Q: The target is a bacterial DUF4258 domain-containing protein, possibly just one domain of it: MQKGEAAQVLSQHKIPYSAIDADGMLALLQKNEVDTCELRRLGFRISRTIGNQIVVVYKGMRFGLII

The starting binder is an antibody Fv: VH: EVQLVQSGGDLVQPGGSLRLSCAVSGFTGTNYQDTWVRQAPGRGLEWVSLIQSDGKTSYADSVKGRFTISRDNSKNTLYLQMNSLRVEDTAVYYCARSYSDGYTLELKEYWGQGTLVTVSS VL: DIQMTQSPSALSASVGDRVTITCQASQDIDDDLNWYQQKPGKAPKLLIYDADELATGVPSRFSGGGSGTDFTFTISSLQPEDIATYYCHQFQPGPQTFGQGTKVELK

The predicted pose of the binder on its target:
């Protein structure tokens, strides 16, 4: 099974996710299962939060350091 | 195809009340948010209110205490109850639904056609 | 509330011109900014979300950029069907706001 960059980072840091987009840059997470500060430090941007779902986009480690 | 069909616009007196409806069809998801946005004649867009699929709401300061957003899940219909209407509430009111696509995770957003509310003596 | 200031309020351009619209937030809003197109008598249409993401079905001549407080929206080669009013919209937690709009007309 091939996984994208978002899945690799999330798995390496043991952060649960329920879906990854075809390009491997977007991930669907559950709001109550994640630390958004940690996600930002790992290079994720919070795209949207709807109910208990968070969609994040992986921007890379450089993005996380700038934030 | 997701469609939002609006109704309930009217001419009302200041101090009056009106309920706007926004019927949603072609959507089967459980995570979404619904929004009311208004536009006074010749003016720009103004955010009015939002309701999340979990029921959490928020309002613009200009309407707080007077307007109530709600949703009837059995009818898949969004409402805006407007009380204590003022002349400055005169606008075209739009509803919108936003959600994440189940496959691409991209943001999808669909708008109603707009309905005119006129508050005038 | 977060104020959104668009520049310019109006512009005239020829077909094929590069058009740039800016939006400035009164405080840091990260990337929580959308761009909308609105034609007379129609509902707004989402073009760009999260500052730089192209919405589905939107032509690639549209783009967005920036973060924090300073954002840009660009049409790389203006087409006749792009004549409209454009709005930025911030969606931070709490009250949301739109910029005042930029009317784009043919010269």

How does it sit on the target?

A: All structures and outcomes here come from computation rather than measurement. Numbering runs sequentially along each chain, and binder residues carry a VH or VL label.

In CDR-H3, VH Leu105 nestles against target Ile20, Asp21, Leu26, Ala27 and Leu28, and makes a backbone hydrogen bond to Arg48. That arginine also hydrogen-bonds with VH Ser100 and lies against VH Leu107. VH Asn31 meets target Gln53, VH Gln52 bonds to the backbone of Gly51, and VH Lys56 sits near the like-charged Lys31. VL Asp31 forms a salt bridge with target Arg45, and VL Asp50 hydrogen-bonds to Ser47.

Q: Is VH Q33I enhancing, neutral or detrimental for affinity?

A: Detrimental, by prediction. VH Gln33, in CDR-H1, only grazes target Thr49 and Ile50. The mutant cannot be placed reliably, so the contacts leave the loss unexplained.

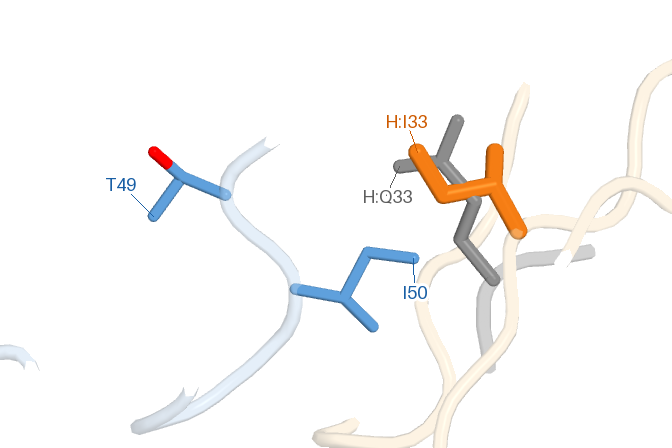
VH Q33I beside target Thr49 and Ile50, with the old side chain gray, the new one orange and target residues blue. The close-ups each come from a single predicted structure, whose polar contacts are dashed; the text follows the consensus of the predictions, so the two can differ.

Q: Where does VH E106Y stand relative to the best design so far?

A: Behind it in predicted binding. VH Glu106, in CDR-H3, brushes target Arg48, and the tyrosine mutant has no dependable pose. A negative charge near that arginine may help even without a salt bridge.

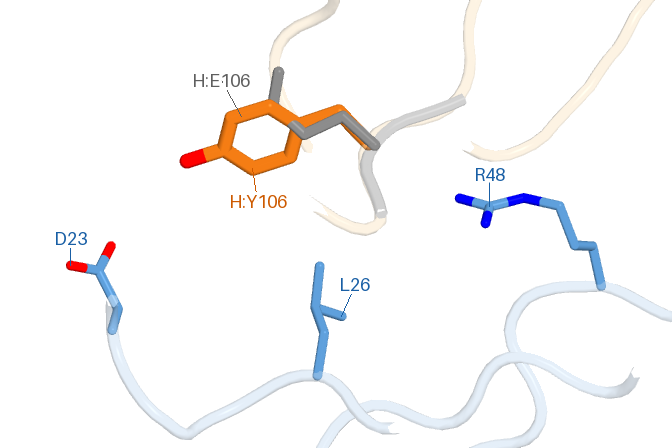
VH E106Y laid onto the earlier design's pose, with target Asp23, Leu26 and Arg48.

Q: If VH S100E were built, would it beat the best design so far?

A: Probably not; it is predicted to fall short. VH Ser100 hydrogen-bonds to target Arg48. Glutamate could in principle pair with arginine, but this mutant's placement is uncertain, perhaps because a longer, charged side chain fits poorly here.

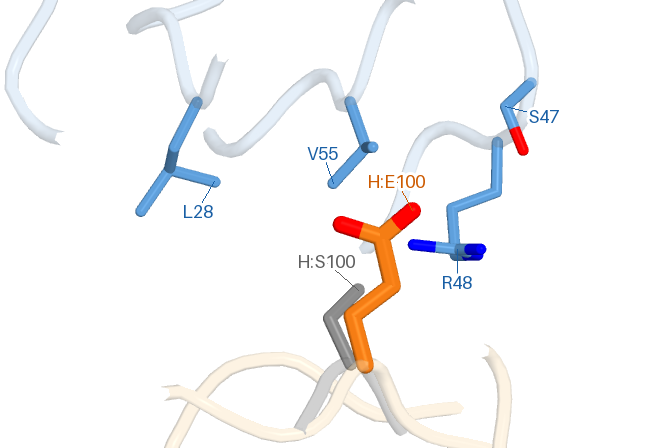
VH S100E superimposed on the earlier pose, with target Leu28, Ser47, Arg48 and Val55.

Q: How would you classify VH T104I?

A: As detrimental to predicted affinity. VH Thr104, in CDR-H3, lightly touches target Asp21 and Leu26. Isoleucine gives up the hydroxyl for a greasier group, possibly a poor neighbor for aspartate, though no trustworthy pose confirms this.

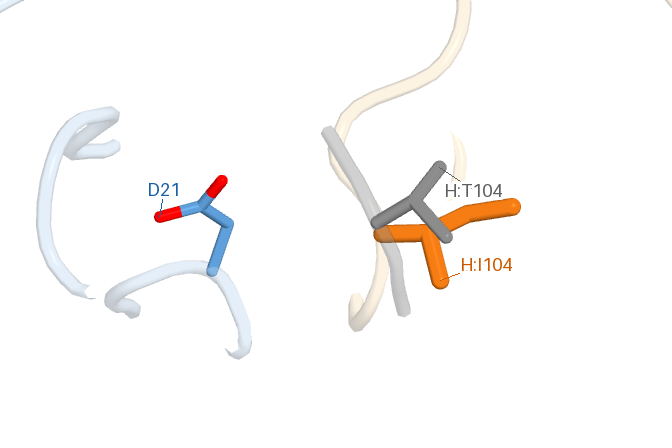
VH T104I beside target Asp21.

Q: Where does VL D32Y rank?

A: Behind the starting design, as computed. VL Asp32, in CDR-L1, skims target Arg45 and Ile46. The mutant's binding mode is unclear, and the aromatic ring may be too bulky for this spot.

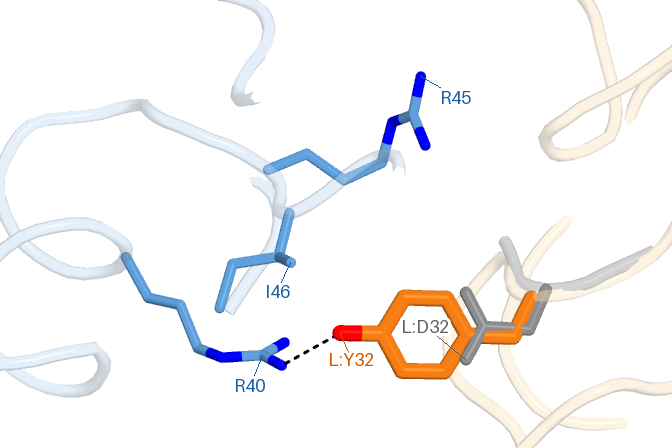
VL D32Y with target Arg40, Arg45 and Ile46.

Q: Would VH D54N outdo the best design so far?

A: Probably not; weaker binding is expected. VH Asp54, in CDR-H2, has only glancing contact with target Gly51. Asparagine keeps the shape and drops the charge, but without a reliable pose the cause stays open.

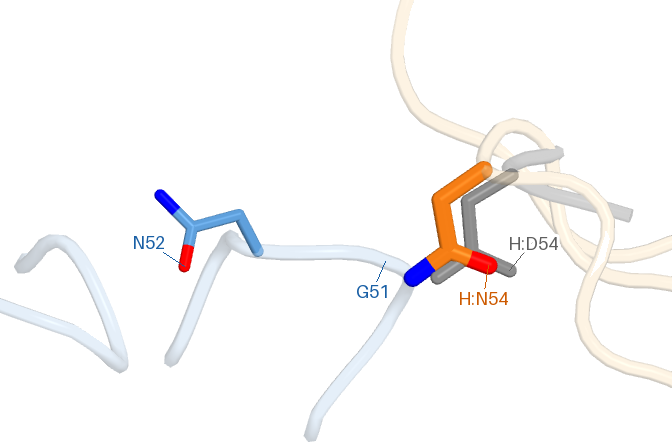
VH D54N near target Gly51 and Asn52.

Q: Does VL Q92D enhance affinity, harm it or leave it alone?

A: It enhances predicted affinity and is carried forward. Neither glutamine nor aspartate at this CDR-L3 position keeps a consistent contact with the target, so contacts do not explain the gain. Longer-range attraction to the target's basic residues is one possibility.

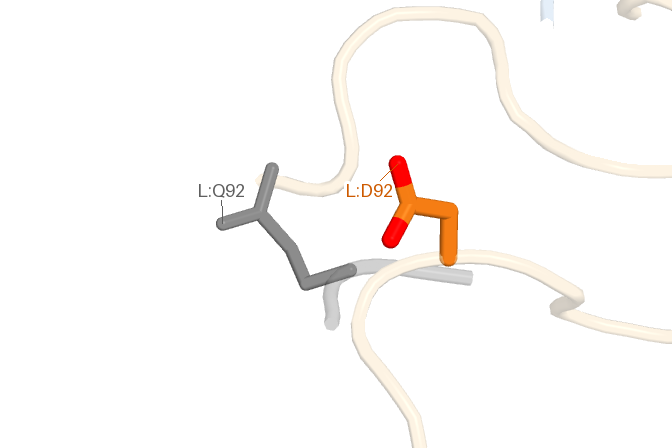
VL Q92D, with no target residue close enough to draw.

Q: How does VH Y32K compare with that updated design?

A: Far behind in predicted binding. VH Tyr32, in CDR-H1, just reaches target Ile50 and Gly51, and with lysine the complex is poorly defined. So large a loss from so light a contact suggests the ring may support the loop's shape.

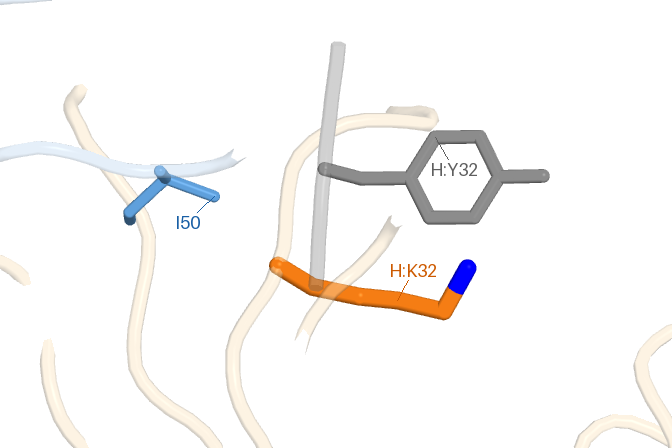
VH Y32K beside target Ile50.

Q: With VL Asp92 in place, would VH S100E beat the best design so far?

A: Probably not; it is computed to fall far short. The serine that bonds to target Arg48 is removed, and again no credible pose emerges. Glutamate appears unsuitable in both backgrounds.

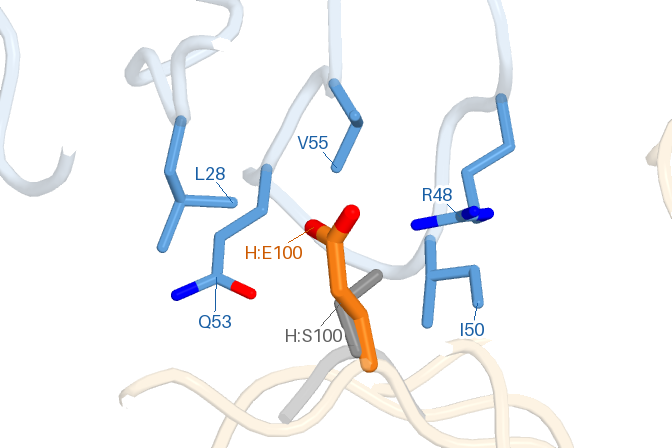
VH S100E laid onto the earlier pose, with target Leu28, Arg48, Ile50, Gln53 and Val55.

Q: What is the effect of VH Y32R on affinity?

A: Strongly detrimental, in the prediction. The tyrosine bordering target Ile50 and Gly51 is gone, and the mutant cannot be positioned with confidence. As with lysine, a flexible, positive side chain seems a poor substitute for the ring.

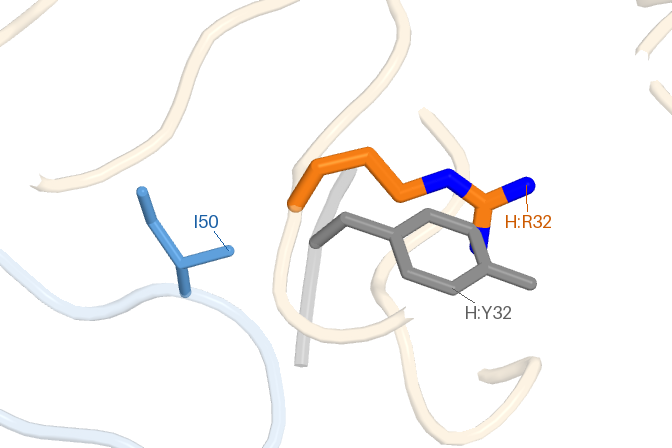
VH Y32R next to target Ile50.

Q: Where does VH L105Y stand?

A: Far behind the best design so far, as modelled. There, VH Leu105 fits against target Ala19, Ile20, Asp21, Leu26, Ala27 and Leu28, with its backbone bond to Arg48. Tyrosine yields no convincing arrangement. Its rigid, hydroxyl-tipped ring is probably too large for this mostly hydrophobic patch.

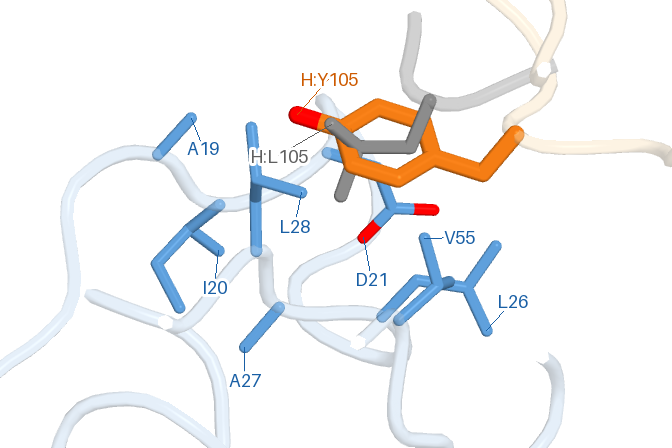
VH L105Y among target Ala19, Ile20, Asp21, Leu26, Ala27, Leu28 and Val55.

Q: If VH Q33I were built alongside VL Asp92, would it beat the best design so far?

A: Most likely, yes; predicted binding improves, and the substitution is kept. In this background VH Gln33 already rests against target Ile50, and isoleucine does too, plausibly as a better hydrophobic partner.

Elsewhere, VL Asp28 gains a salt bridge to target Arg45, while VL Asp30 pairs with Arg40 and contacts Ile46. VH Lys56 is no longer close to target Lys31, though the hydrogen bonds from VH Gln52 to Gly51 and VL Asp50 to Ser47 are lost. The same substitution hurts without VL Asp92, so its value depends on context.

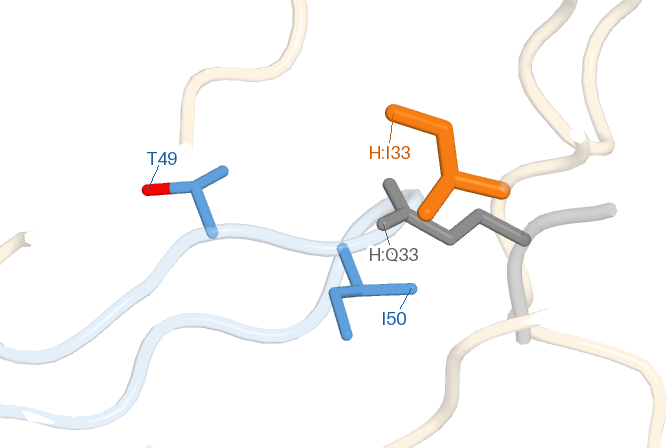
VH Q33I with target Thr49 and Ile50.

Q: Is VH S100N enhancing, neutral or detrimental?

A: Neutral for predicted affinity, so serine stays. Asparagine keeps the hydrogen bond to target Arg48 and adds one to Gln53. VH Gln52 regains its bond to target Gly51, while VL Phe91 loses contact with Arg48. These changes may offset each other, and a small, uncharged polar residue seems sufficient.

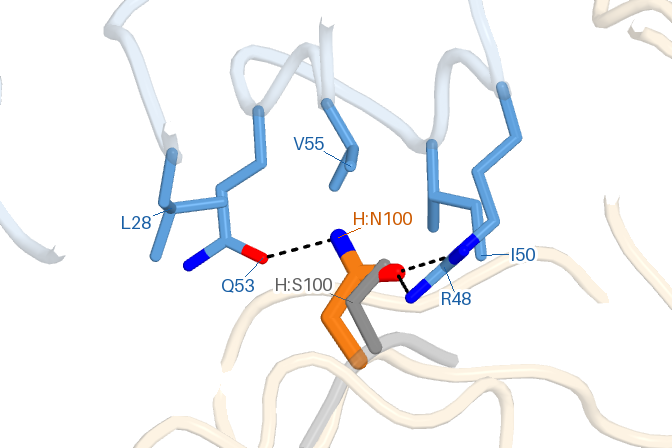
VH S100N with target Leu28, Arg48, Ile50, Gln53 and Val55.

Q: Where does VL D32Q fall relative to the best design so far?

A: Ahead in predicted binding, and it is carried forward. VL Asp32 only skirts target Ile46, Ser47 and Arg48, whereas glutamine lies snugly against Ile46 and Arg48. Its extra methylene probably supplies reach without tyrosine's bulk. The gain comes even though VL Phe91 parts from target Arg48.

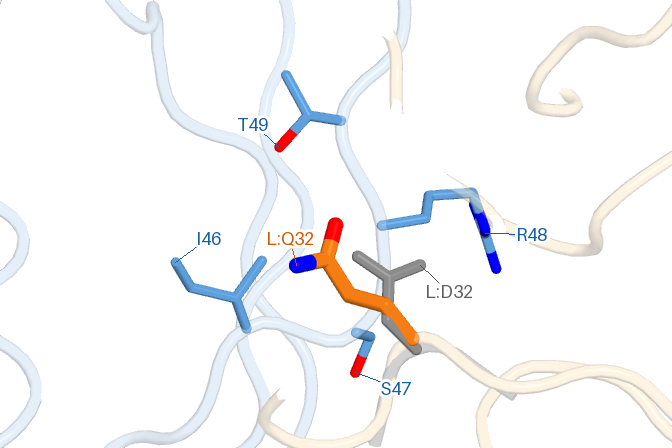
VL D32Q beside target Ile46, Ser47, Arg48 and Thr49.

Q: Would a VL D31L mutant bind better than that?

A: Probably not; they are predicted to be even, and aspartate stays. VL Asp31, in CDR-L1, now has a salt bridge to target Lys59 and a backbone-to-backbone hydrogen bond with Ile46. Leucine keeps the backbone bond and trades the bridge for packing against target Arg45, apparently a fair exchange.

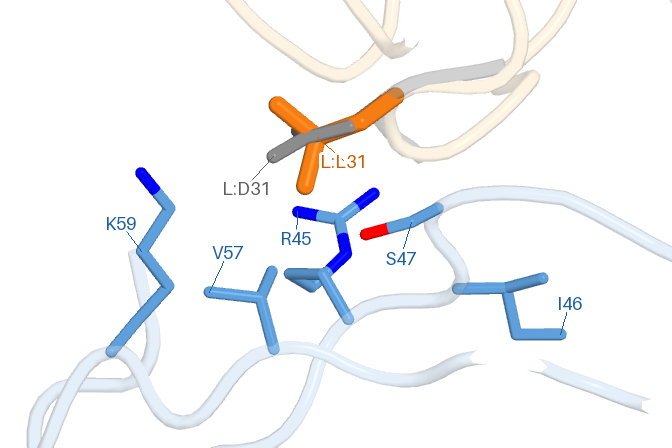
VL D31L with target Arg45, Ile46, Ser47, Val57 and Lys59.

Q: How would you classify VH L107D?

A: As severely detrimental to computed affinity. VH Leu107 leans on target Arg48, and the aspartate mutant has no reliable pose. Despite its complementary charge, aspartate presumably cannot replace the nonpolar surface that leucine offers the arginine.

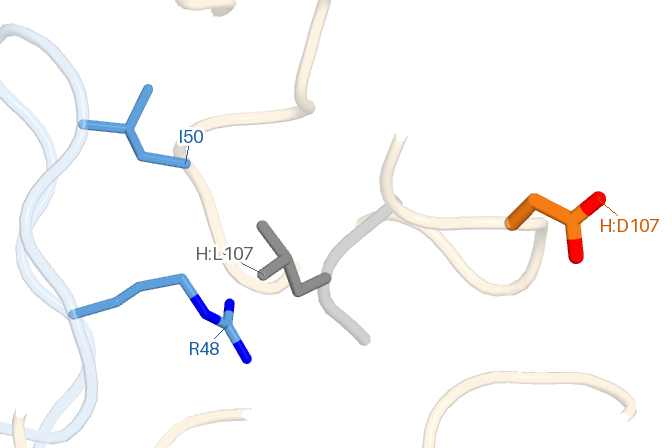
VH L107D overlaid on the earlier pose, with target Arg48 and Ile50.

Q: Where does VL Y49F rank?

A: Level with the best design so far in predicted binding, and it is not kept. Either ring at this framework position makes only faint contact with target Arg48, so the hydroxyl appears to contribute little.

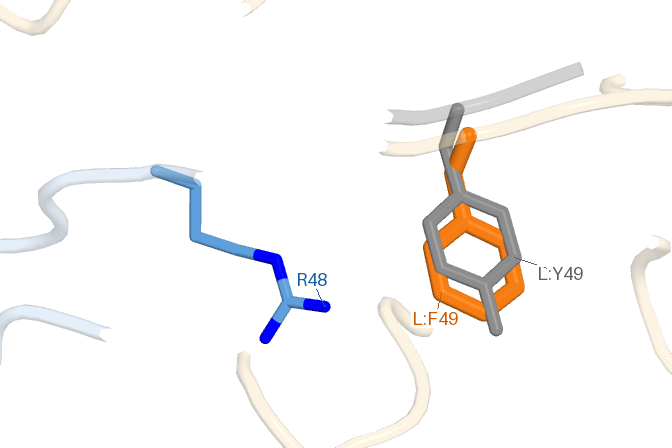
VL Y49F near target Arg48.

Q: If VH L105M were built, would it beat the best design so far?

A: Probably not; they are expected to be even, so leucine remains. Methionine preserves the contacts with target Ile20, Asp21, Leu26, Ala27 and Leu28 and the backbone bond to Arg48. It also reaches target Ala19, and VL Tyr49 settles against Arg48, without net benefit. A flexible hydrophobic chain seems to adapt where tyrosine cannot.

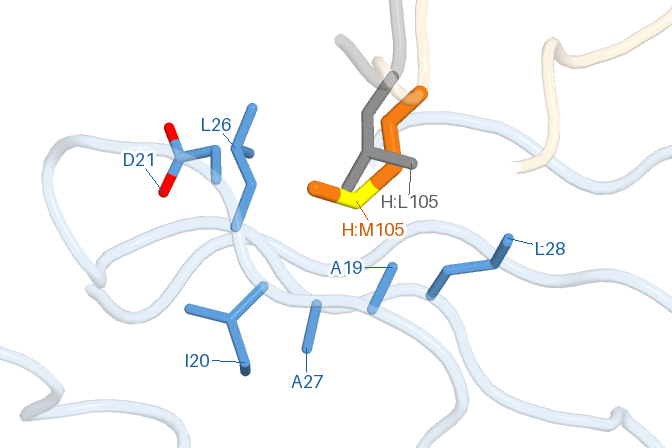
VH L105M among target Ala19, Ile20, Asp21, Leu26, Ala27 and Leu28.

Q: Which design is best overall?

A: The one combining VL Q92D, VH Q33I and VL D32Q. Its predicted binding is far better than the starting design's, with moderate confidence in the modelled interface.

Its sequence is: VH: EVQLVQSGGDLVQPGGSLRLSCAVSGFTGTNYIDTWVRQAPGRGLEWVSLIQSDGKTSYADSVKGRFTISRDNSKNTLYLQMNSLRVEDTAVYYCARSYSDGYTLELKEYWGQGTLVTVSS VL: DIQMTQSPSALSASVGDRVTITCQASQDIDDQLNWYQQKPGKAPKLLIYDADELATGVPSRFSGGGSGTDFTFTISSLQPEDIATYYCHQFDPGPQTFGQGTKVELK

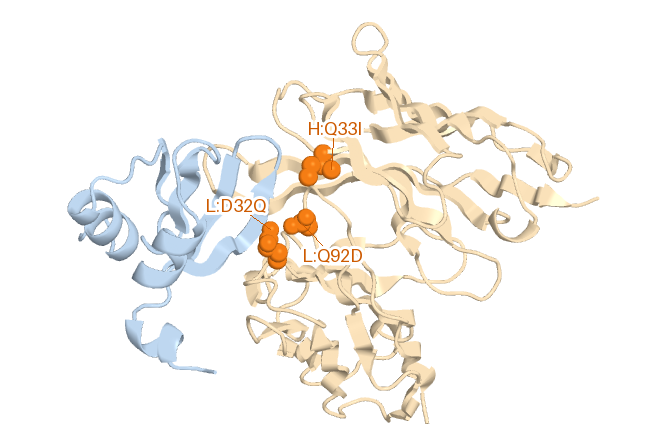
The whole final complex, with the target pale blue, the binder pale orange and side chains that differ from the start as orange spheres.

Q: What does this target want from a binder?

A: The predictions favor leucine or methionine at VH 105, covering the patch around target Ile20, Leu26 and Leu28. Around target Arg48, they favor a small, neutral hydrogen-bonding residue at VH 100, leucine at VH 107 and glutamine at VL 32.

Target Ile50 suits hydrophobic neighbors, VH Ile33 and VL Phe91, although the isoleucine's benefit appears only with VL Asp92 present. Nearby, VH Asn31 and VH Gln52 hydrogen-bond to the target backbone. An acidic CDR-L1, with VL Asp28, VL Asp30 and VL Asp31, complements target Arg40, Arg45 and Lys59, though leucine serves about as well at VL 31.

The predictions also favor keeping VH Asp54, VH Thr104 and VH Glu106, despite their light contacts. They argue against tyrosine at VH 105 or VL 32, lysine or arginine in place of VH Tyr32, and acidic residues at VH 100 or VH 107, however close target Arg48 lies.